Q: The target is an HSP20 family protein from Bacillaceae, with this sequence: MYYDSDHQFGSQRTSTVKHRNHQQKAVRTPRIDFVETENQYYIRLSIPGVKKENLEININQEGNLEIKGKVITILPENTKNIIFQEIYQGPFHRLIKIPNSIDKQSVQFSYNSGILEVSINKG

The starting binder is this nanobody: QLQLVESGGGLVQAGGSMRLSCAASGFSSPNISGWHRQAPGKQRELVAKIFGGKTYYDDSVKGRFTISRDNTKNTVYLQMNSLKVEDTAVYYCAAQAWRGNKFGLYWGQGTQVTVSS

Predicted structure:
């Protein structure tokens, strides 16, 4: 599943300005579990609310697994006021360095209950 | 040139059995990962998948359907037993494969399964 990337922000270190750096909060870095078995790498990413058409999986030039996309929240048609909106929506991006060679053709993904699972066989 | 071809569908009486096949051609190592179905007026739903060497089934088909893979032929099967009228749908296989550096999901054209009472 591919879509246009919202990569408008570079890497940025936090300054001492307490309420700045909203741009860093505009692109979420999903939390992950990364597990190695005898024959496989298994990765879980927490990305609640994503649809498959808004999810992109690729391998970059350095051989790293790249997971990116966006979460879109649809509110009721009759919304008069938004009193709170704390659940993340917007772009997300995660790079995952794989420590050893992989069989790129073995990559699988599955999304269920807000968790993206990725399975990759060792090279 | 890249194709997923479903076969084996047709008309069957309730209580009967049917075996679907999905074969990939033109892919250099496709991962045919599962079966979905779409009944009239409904959204496409997962039926069965193979992920990380394990099989998973929707609750509505568990115990009646079996997914299996023949790695030597890049073919995945769906054995459907004890068929019910509500199993009537177009059945699609899905594969995951690379296209350059980007990972994509691919669908076949589907095969009709009709279960009559």
């Amino acid at each position: 599943m591919y879509y246009d990337s919202d990569h408008q922000f570079g890497s940025q270190r936090t300054s001492t300005v307490k309420h700045r750096n909203h741009q860093q909060k505009a692109v979420r870095t999903p939390r992950i579990d990364f597990v190695e078995t005898e024959n496989q790498y298994y990765i879980r990413l927490s990305i609640p609310g994503v649809k498959k058409e808004n999810l992109e999986i690729n391998i970059n030039q350095e051989g790293n697994l790249e997971i990116k996309g966006k979460v879109i929240t649809i509110l009721p048609e009759n919304t008069k006021n938004i009193i709170f909106q704390e659940i993340y929506q917007g772009p997300f991006h995660r790079l995952i360095k794989i420590p050893n060679s992989i069989d790129k053709q073995s990559v699988q993904f599955s999304y269920n209950s807000g968790i993206l699972e990725v399975s990759i066989n060792k090279g | 040139q890249l194709q997923l071809v479903e076969s084996g569908g047709g008309l069957v009486q309730a209580g009967g059995s049917m075996r679907l096949s999905c074969a990939a051609s033109g892919f250099s190592s496709p991962n045919i990962s599962g079966w979905h179905r779409q009944a009239p007026g409904k959204q496409r739903e997962l039926v069965a998948k193979i992920f990380g060497g394990k099989t998973y089934y929707d609750d509505s088909v568990k115990g009646r359907f079996t997914i299996s893979r023949d790695n030597t032929k890049n073919t995945v099967y769906l054995q459907m037993n004890s068929l019910k009228v509500e199993d009537t749908a177009v059945y699609y296989c899905a594969a995951q494969a690379w296209r350059g550096n980007k990972f994509g999901l691919y669908w076949g054209q589907g095969t009709q399964v009709t279960v009559s009472s």

A: All the structures and binding outcomes here are predictions, with no experimental measurements behind them.

Q: What does the nanobody mutation Ser29Asn, in CDR1, do?

A: Predicted affinity stays about the same. Serine rests against the target's helical Gln105, and asparagine, also polar and uncharged, does likewise. The starting design remains the parent sequence, the best so far, on which each step is built.

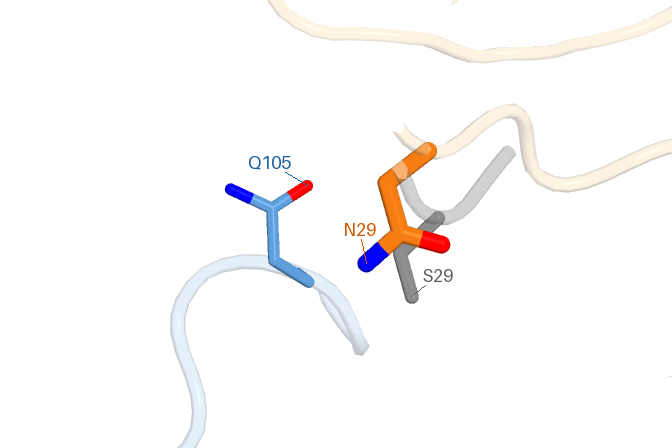
Ser29Asn is shown beside target Gln105, with the old side chain gray, the new one orange and the target blue. The close-ups each come from a single predicted structure, whose polar contacts are dashed; only those that persist from model to model count as bonds in the text.

Q: What about Gln96Leu, in CDR3?

A: It is predicted to weaken binding greatly and is dropped. Gln96 lies against target Phe109 and hydrogen-bonds to its backbone, a bond leucine's hydrocarbon side chain cannot make. That may explain the loss, though the variant cannot be placed reliably on the target.

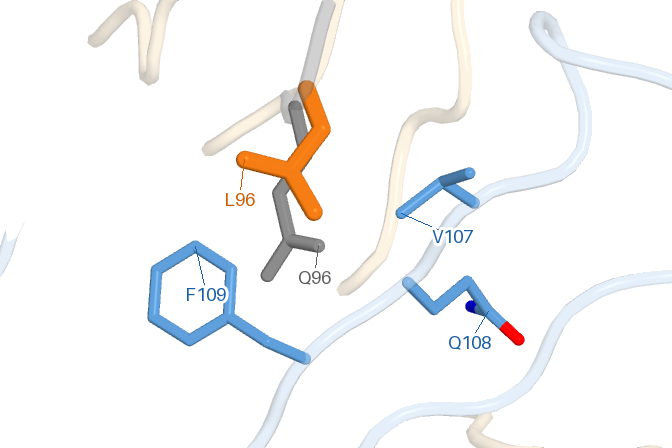
Gln96Leu is overlaid on the parent's pose near target Val107, Gln108 and Phe109.

Q: And Ser29Asp?

A: Predicted affinity falls, so serine stays. The binding arrangement becomes uncertain, leaving it unclear whether the contact with target Gln105 survives. Since the similarly sized asparagine is tolerated, the negative charge is a plausible cause.

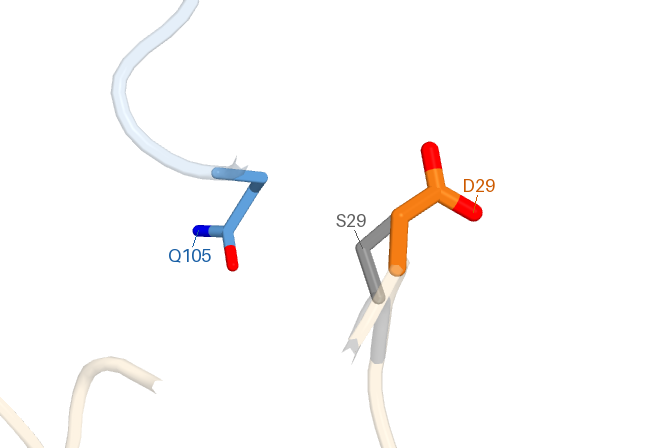
Ser29Asp appears next to target Gln105.

Q: How does Phe51Tyr, in CDR2, fare?

A: This variant is less likely to bind, by the model, and is set aside. Phe51 spreads across the target's strand residues Gln108 to Ser110 and Glu117 to Ser119. Tyrosine adds a hydroxyl that may be hard to accommodate there, but no dependable complex emerges to show it.

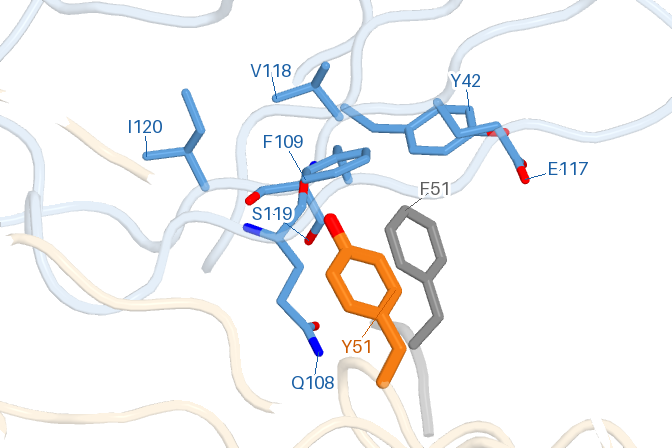
Phe51Tyr is laid onto the parent's pose, with target residues including Tyr42, Phe109 and Val118.

Q: What happens with Lys49Arg, also in CDR2?

A: It is predicted to be harmful, and lysine stays. Arginine keeps the positive charge and the hydrogen bond to target Ser110, and also leans against that residue, while binder Gln96 gains contact with target Gln108. These contacts do not explain the decline.

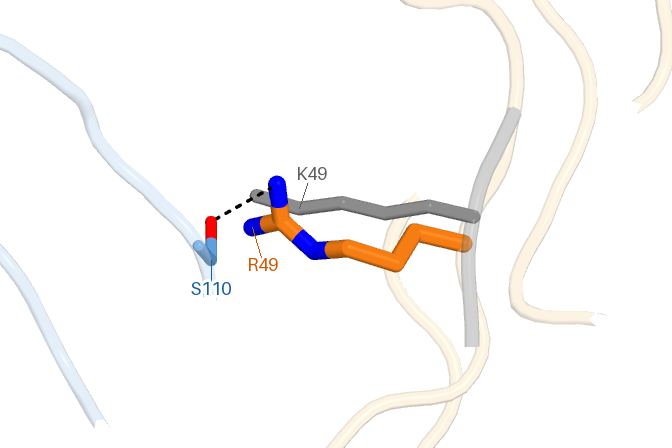
Lys49Arg is shown with target Ser110.

Q: And Gly100Met, in CDR3?

A: Predicted affinity hardly moves, so the parent sequence stands. Glycine's backbone hydrogen-bonds to target Lys104, whereas methionine finds no lasting partner. The backbone bond between binder Phe103 and target Ile57 also disappears, and it is unclear why these losses cost so little.

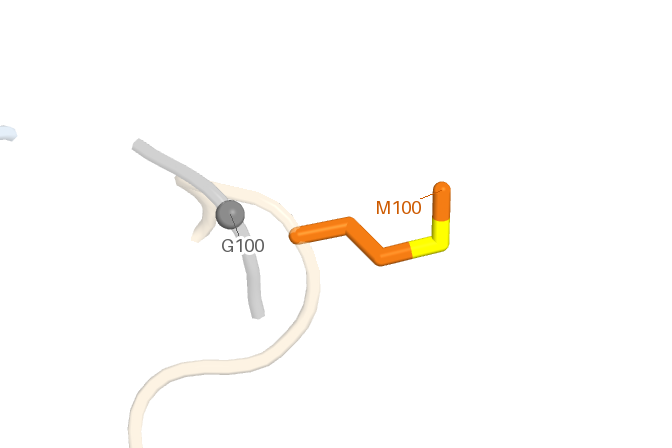
Gly100Met is shown with no target residue near enough to draw.

Q: What about Phe51Arg, back in CDR2?

A: Predicted affinity falls steeply, and phenylalanine stays. A flexible, charged side chain is probably a poor replacement for the flat, nonpolar ring that covers target Phe109, Val118 and their neighbours. The variant's position on the target is too uncertain to say what arginine touches.

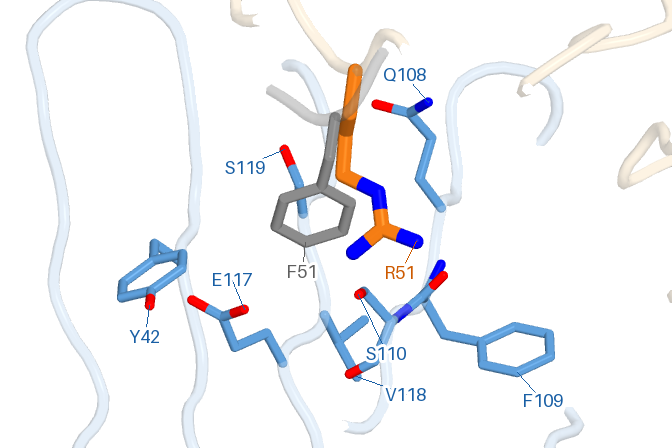
Phe51Arg is superimposed on the parent's pose, near target Tyr42, Gln108 to Ser110 and Glu117 to Ser119.

Q: What does Leu105Glu, in CDR3, do?

A: It is predicted to strengthen binding. Leucine has no consistent contact with the target, but glutamate forms a salt bridge with Lys52 in a target loop. Pairing opposite charges probably accounts for the gain, and Glu105 joins the parent sequence.

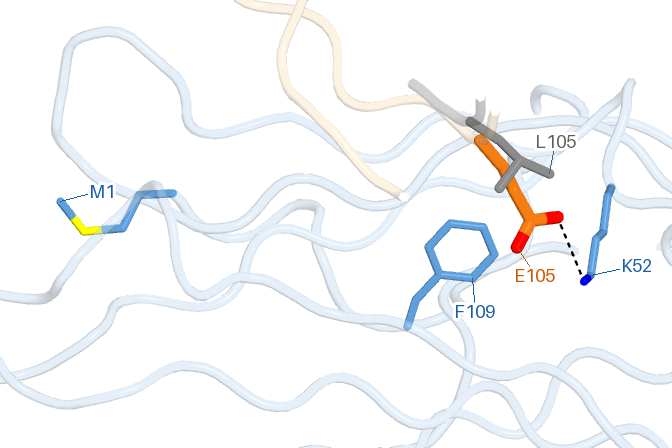
Leu105Glu is drawn with target Met1, Lys52 and Phe109.

Q: What about Phe103Leu, also in CDR3?

A: Predicted affinity rises sharply, and the mutation is carried forward. Leucine keeps the backbone hydrogen bond with target Ile57 and still nestles against the hydrophobic Ile57, Val107 and Phe109, giving up phenylalanine's contact with target Gln108. Binder Asn101 regains the backbone bond to target Ile59 seen in the starting design, and binder Lys102 now touches target Glu56. The smaller side chain may let CDR3 settle better along this strand.

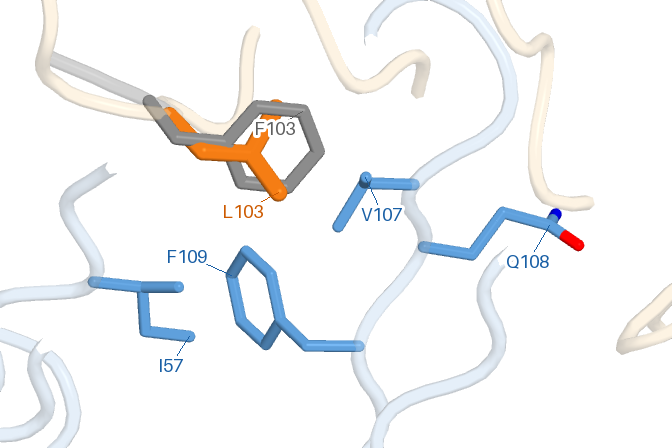
Phe103Leu sits among target Ile57, Val107, Gln108 and Phe109.

Q: How does Gln96Ile compare with that parent sequence?

A: Its predicted affinity is far lower, so it is dropped. Isoleucine still touches target Phe109 but loses the hydrogen bond to its backbone. Nonpolar contact alone seems a poor substitute at this part of the strand.

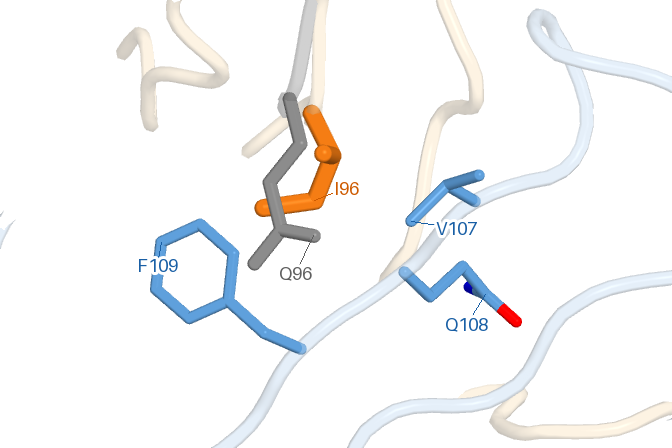
Gln96Ile is shown beside target Val107, Gln108 and Phe109.

Q: And Lys102Arg, in CDR3?

A: It is predicted to be harmless but brings no gain, and lysine stays. Either long, positive side chain lies against the target's acidic Glu56. Binder Trp98 loses its contact with target Gln105 at no evident cost.

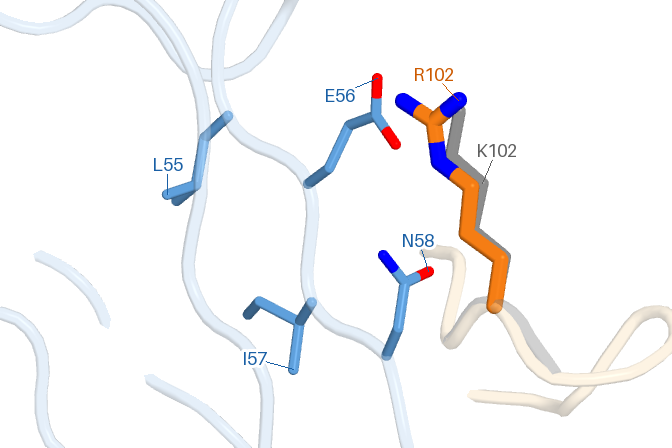
Lys102Arg appears alongside target Leu55 through Asn58.

Q: What comes of Gln96Asp?

A: It is predicted to weaken binding and is not kept. Aspartate preserves both the contact with target Phe109 and the bond to its backbone. Binder Asn31 gains a hydrogen bond to the backbone of target Ser106, while binder Ser29 parts from target Gln105. The shorter reach or added charge may be responsible, but the contacts do not settle it.

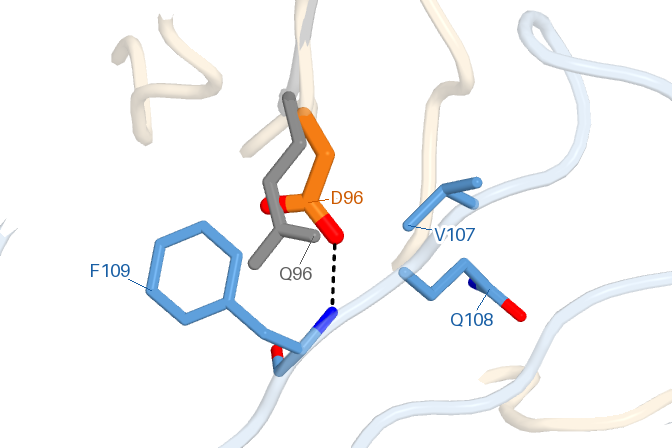
Gln96Asp is drawn with target Val107, Gln108 and Phe109.

Q: And Gln96Lys?

A: By the model, this variant is much less likely to bind, so glutamine stays. Like isoleucine, lysine lies against target Phe109 without bonding to its backbone, which again points to that bond. A hydrogen bond gained between binder Asn31 and target Gln108 does not compensate.

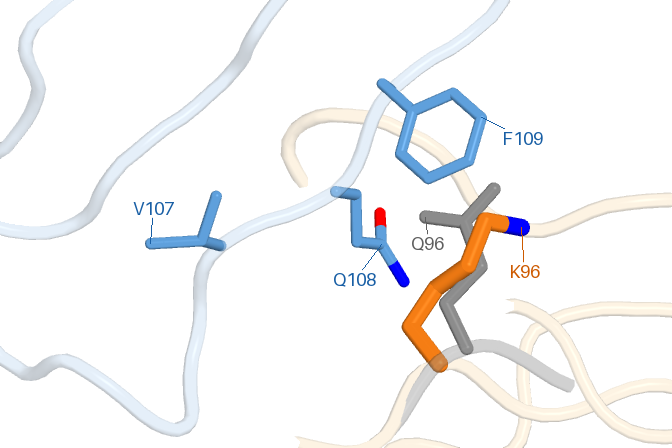
Gln96Lys is seen near target Val107, Gln108 and Phe109.

Q: What does Trp98His, in CDR3, do?

A: Predicted affinity falls, and tryptophan is retained. Histidine keeps the hydrogen bond to the backbone of target Lys104 and the contacts with target Ile59, Lys104 and Gln105, but no longer reaches Asn58 or Val107. Tryptophan's larger ring system probably bridges the target's strand and helix better. Binder Asn101 picks up a contact with target Asn60, which is not enough.

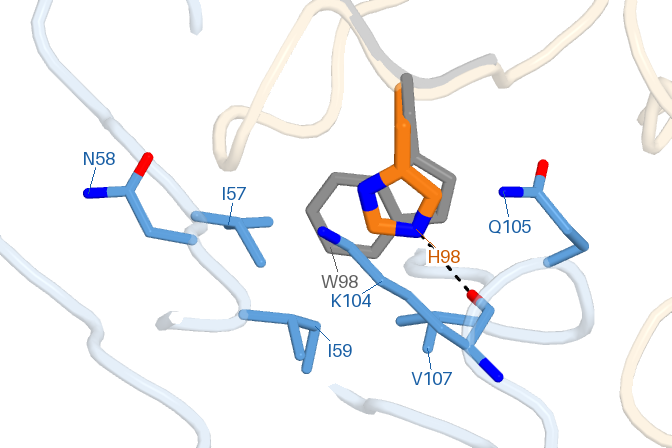
Trp98His is shown with target Ile57 through Ile59, Lys104, Gln105 and Val107.

Q: How about Lys102Thr?

A: Predicted affinity is essentially level, and the parent sequence is unchanged. Threonine trades lysine's contact with target Glu56 for a hydrogen bond to target Asn58, and binder Asn101 gains one to target Lys104. The exchanges may balance, and a positive charge appears unnecessary here.

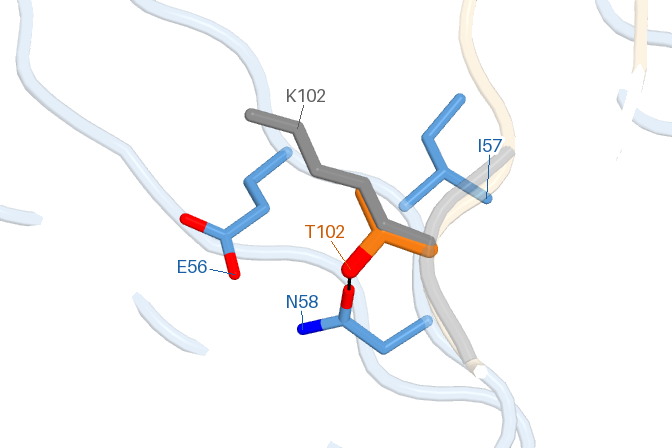
Lys102Thr lies beside target Glu56, Ile57 and Asn58.

Q: What happens with Gln96Tyr?

A: This step is predicted to be harmful and is not carried forward. Tyrosine keeps the contact and hydrogen bond with target Phe109 and also touches target Gln108. Binder Asn31 leaves Gln108 and bonds to the backbone of target Ser106, while binder Trp98 loses target Gln105. The bulky ring may be disturbing the surrounding fit.

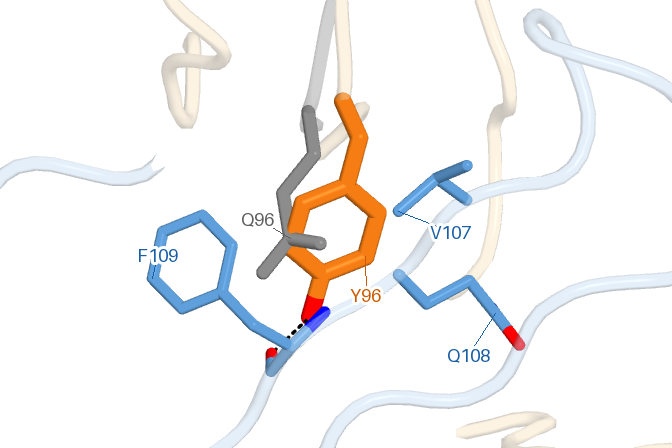
Gln96Tyr appears with target Val107, Gln108 and Phe109.

Q: And Ser29Tyr, in CDR1?

A: It is predicted to be neutral, so serine stays. Tyrosine rests against target Gln105 just as serine does, suggesting that there is room for a large side chain but little for it to gain.

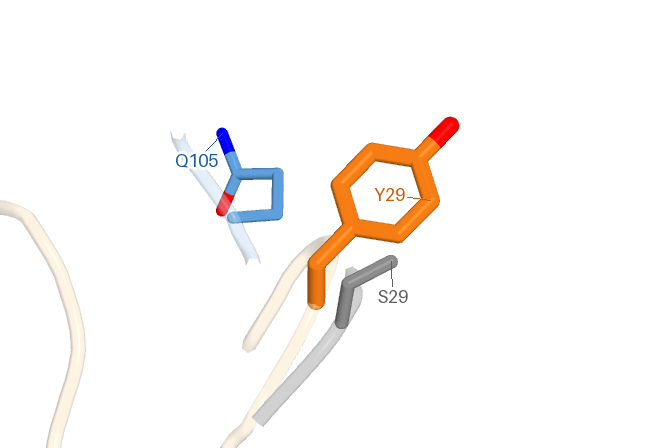
Ser29Tyr is drawn next to target Gln105.

Q: Which design ranks best overall?

A: The one carrying Phe103Leu/Leu105Glu, whose predicted affinity is far higher than the starting design's and whose interface is modelled with confidence.

Its sequence is: QLQLVESGGGLVQAGGSMRLSCAASGFSSPNISGWHRQAPGKQRELVAKIFGGKTYYDDSVKGRFTISRDNTKNTVYLQMNSLKVEDTAVYYCAAQAWRGNKLGEYWGQGTQVTVSS

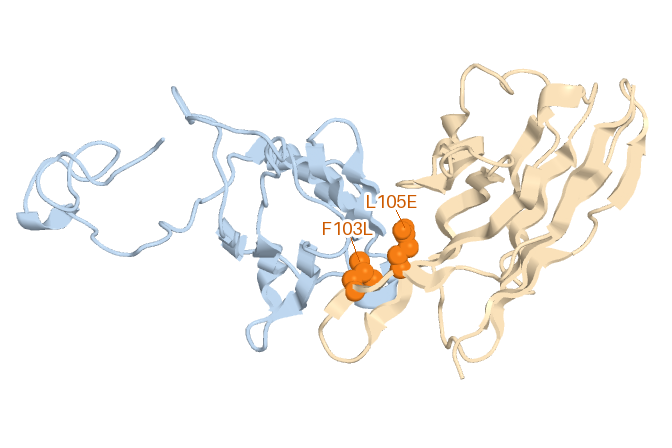
The whole final complex is shown with the target pale blue, the binder pale orange and the side chains from Phe103Leu/Leu105Glu as orange spheres.

Q: What does this target want from a binder?

A: The predictions favor a CDR3 whose backbone pairs with target Ile57 and Ile59, with leucine at binder position 103 against the hydrophobic patch of target Ile57, Val107 and Phe109, and glutamate at binder position 105 facing target Lys52. They also favor the binder's broad Trp98 between strand and helix, its nonpolar Phe51 across the strands, and its Lys49 bonded to target Ser110. Binder position 96 does best with glutamine bonded to the backbone of target Phe109, and replacements that keep that bond cost less than those that lose it.

On the binder, they argue most strongly against leucine, isoleucine or lysine at 96 and arginine at 51, and also against aspartate or tyrosine at 96, tyrosine at 51, histidine at 98, arginine at 49 and aspartate at 29. Otherwise, positions 29, 100 and 102 tolerate the mutations tried, with no predicted gain.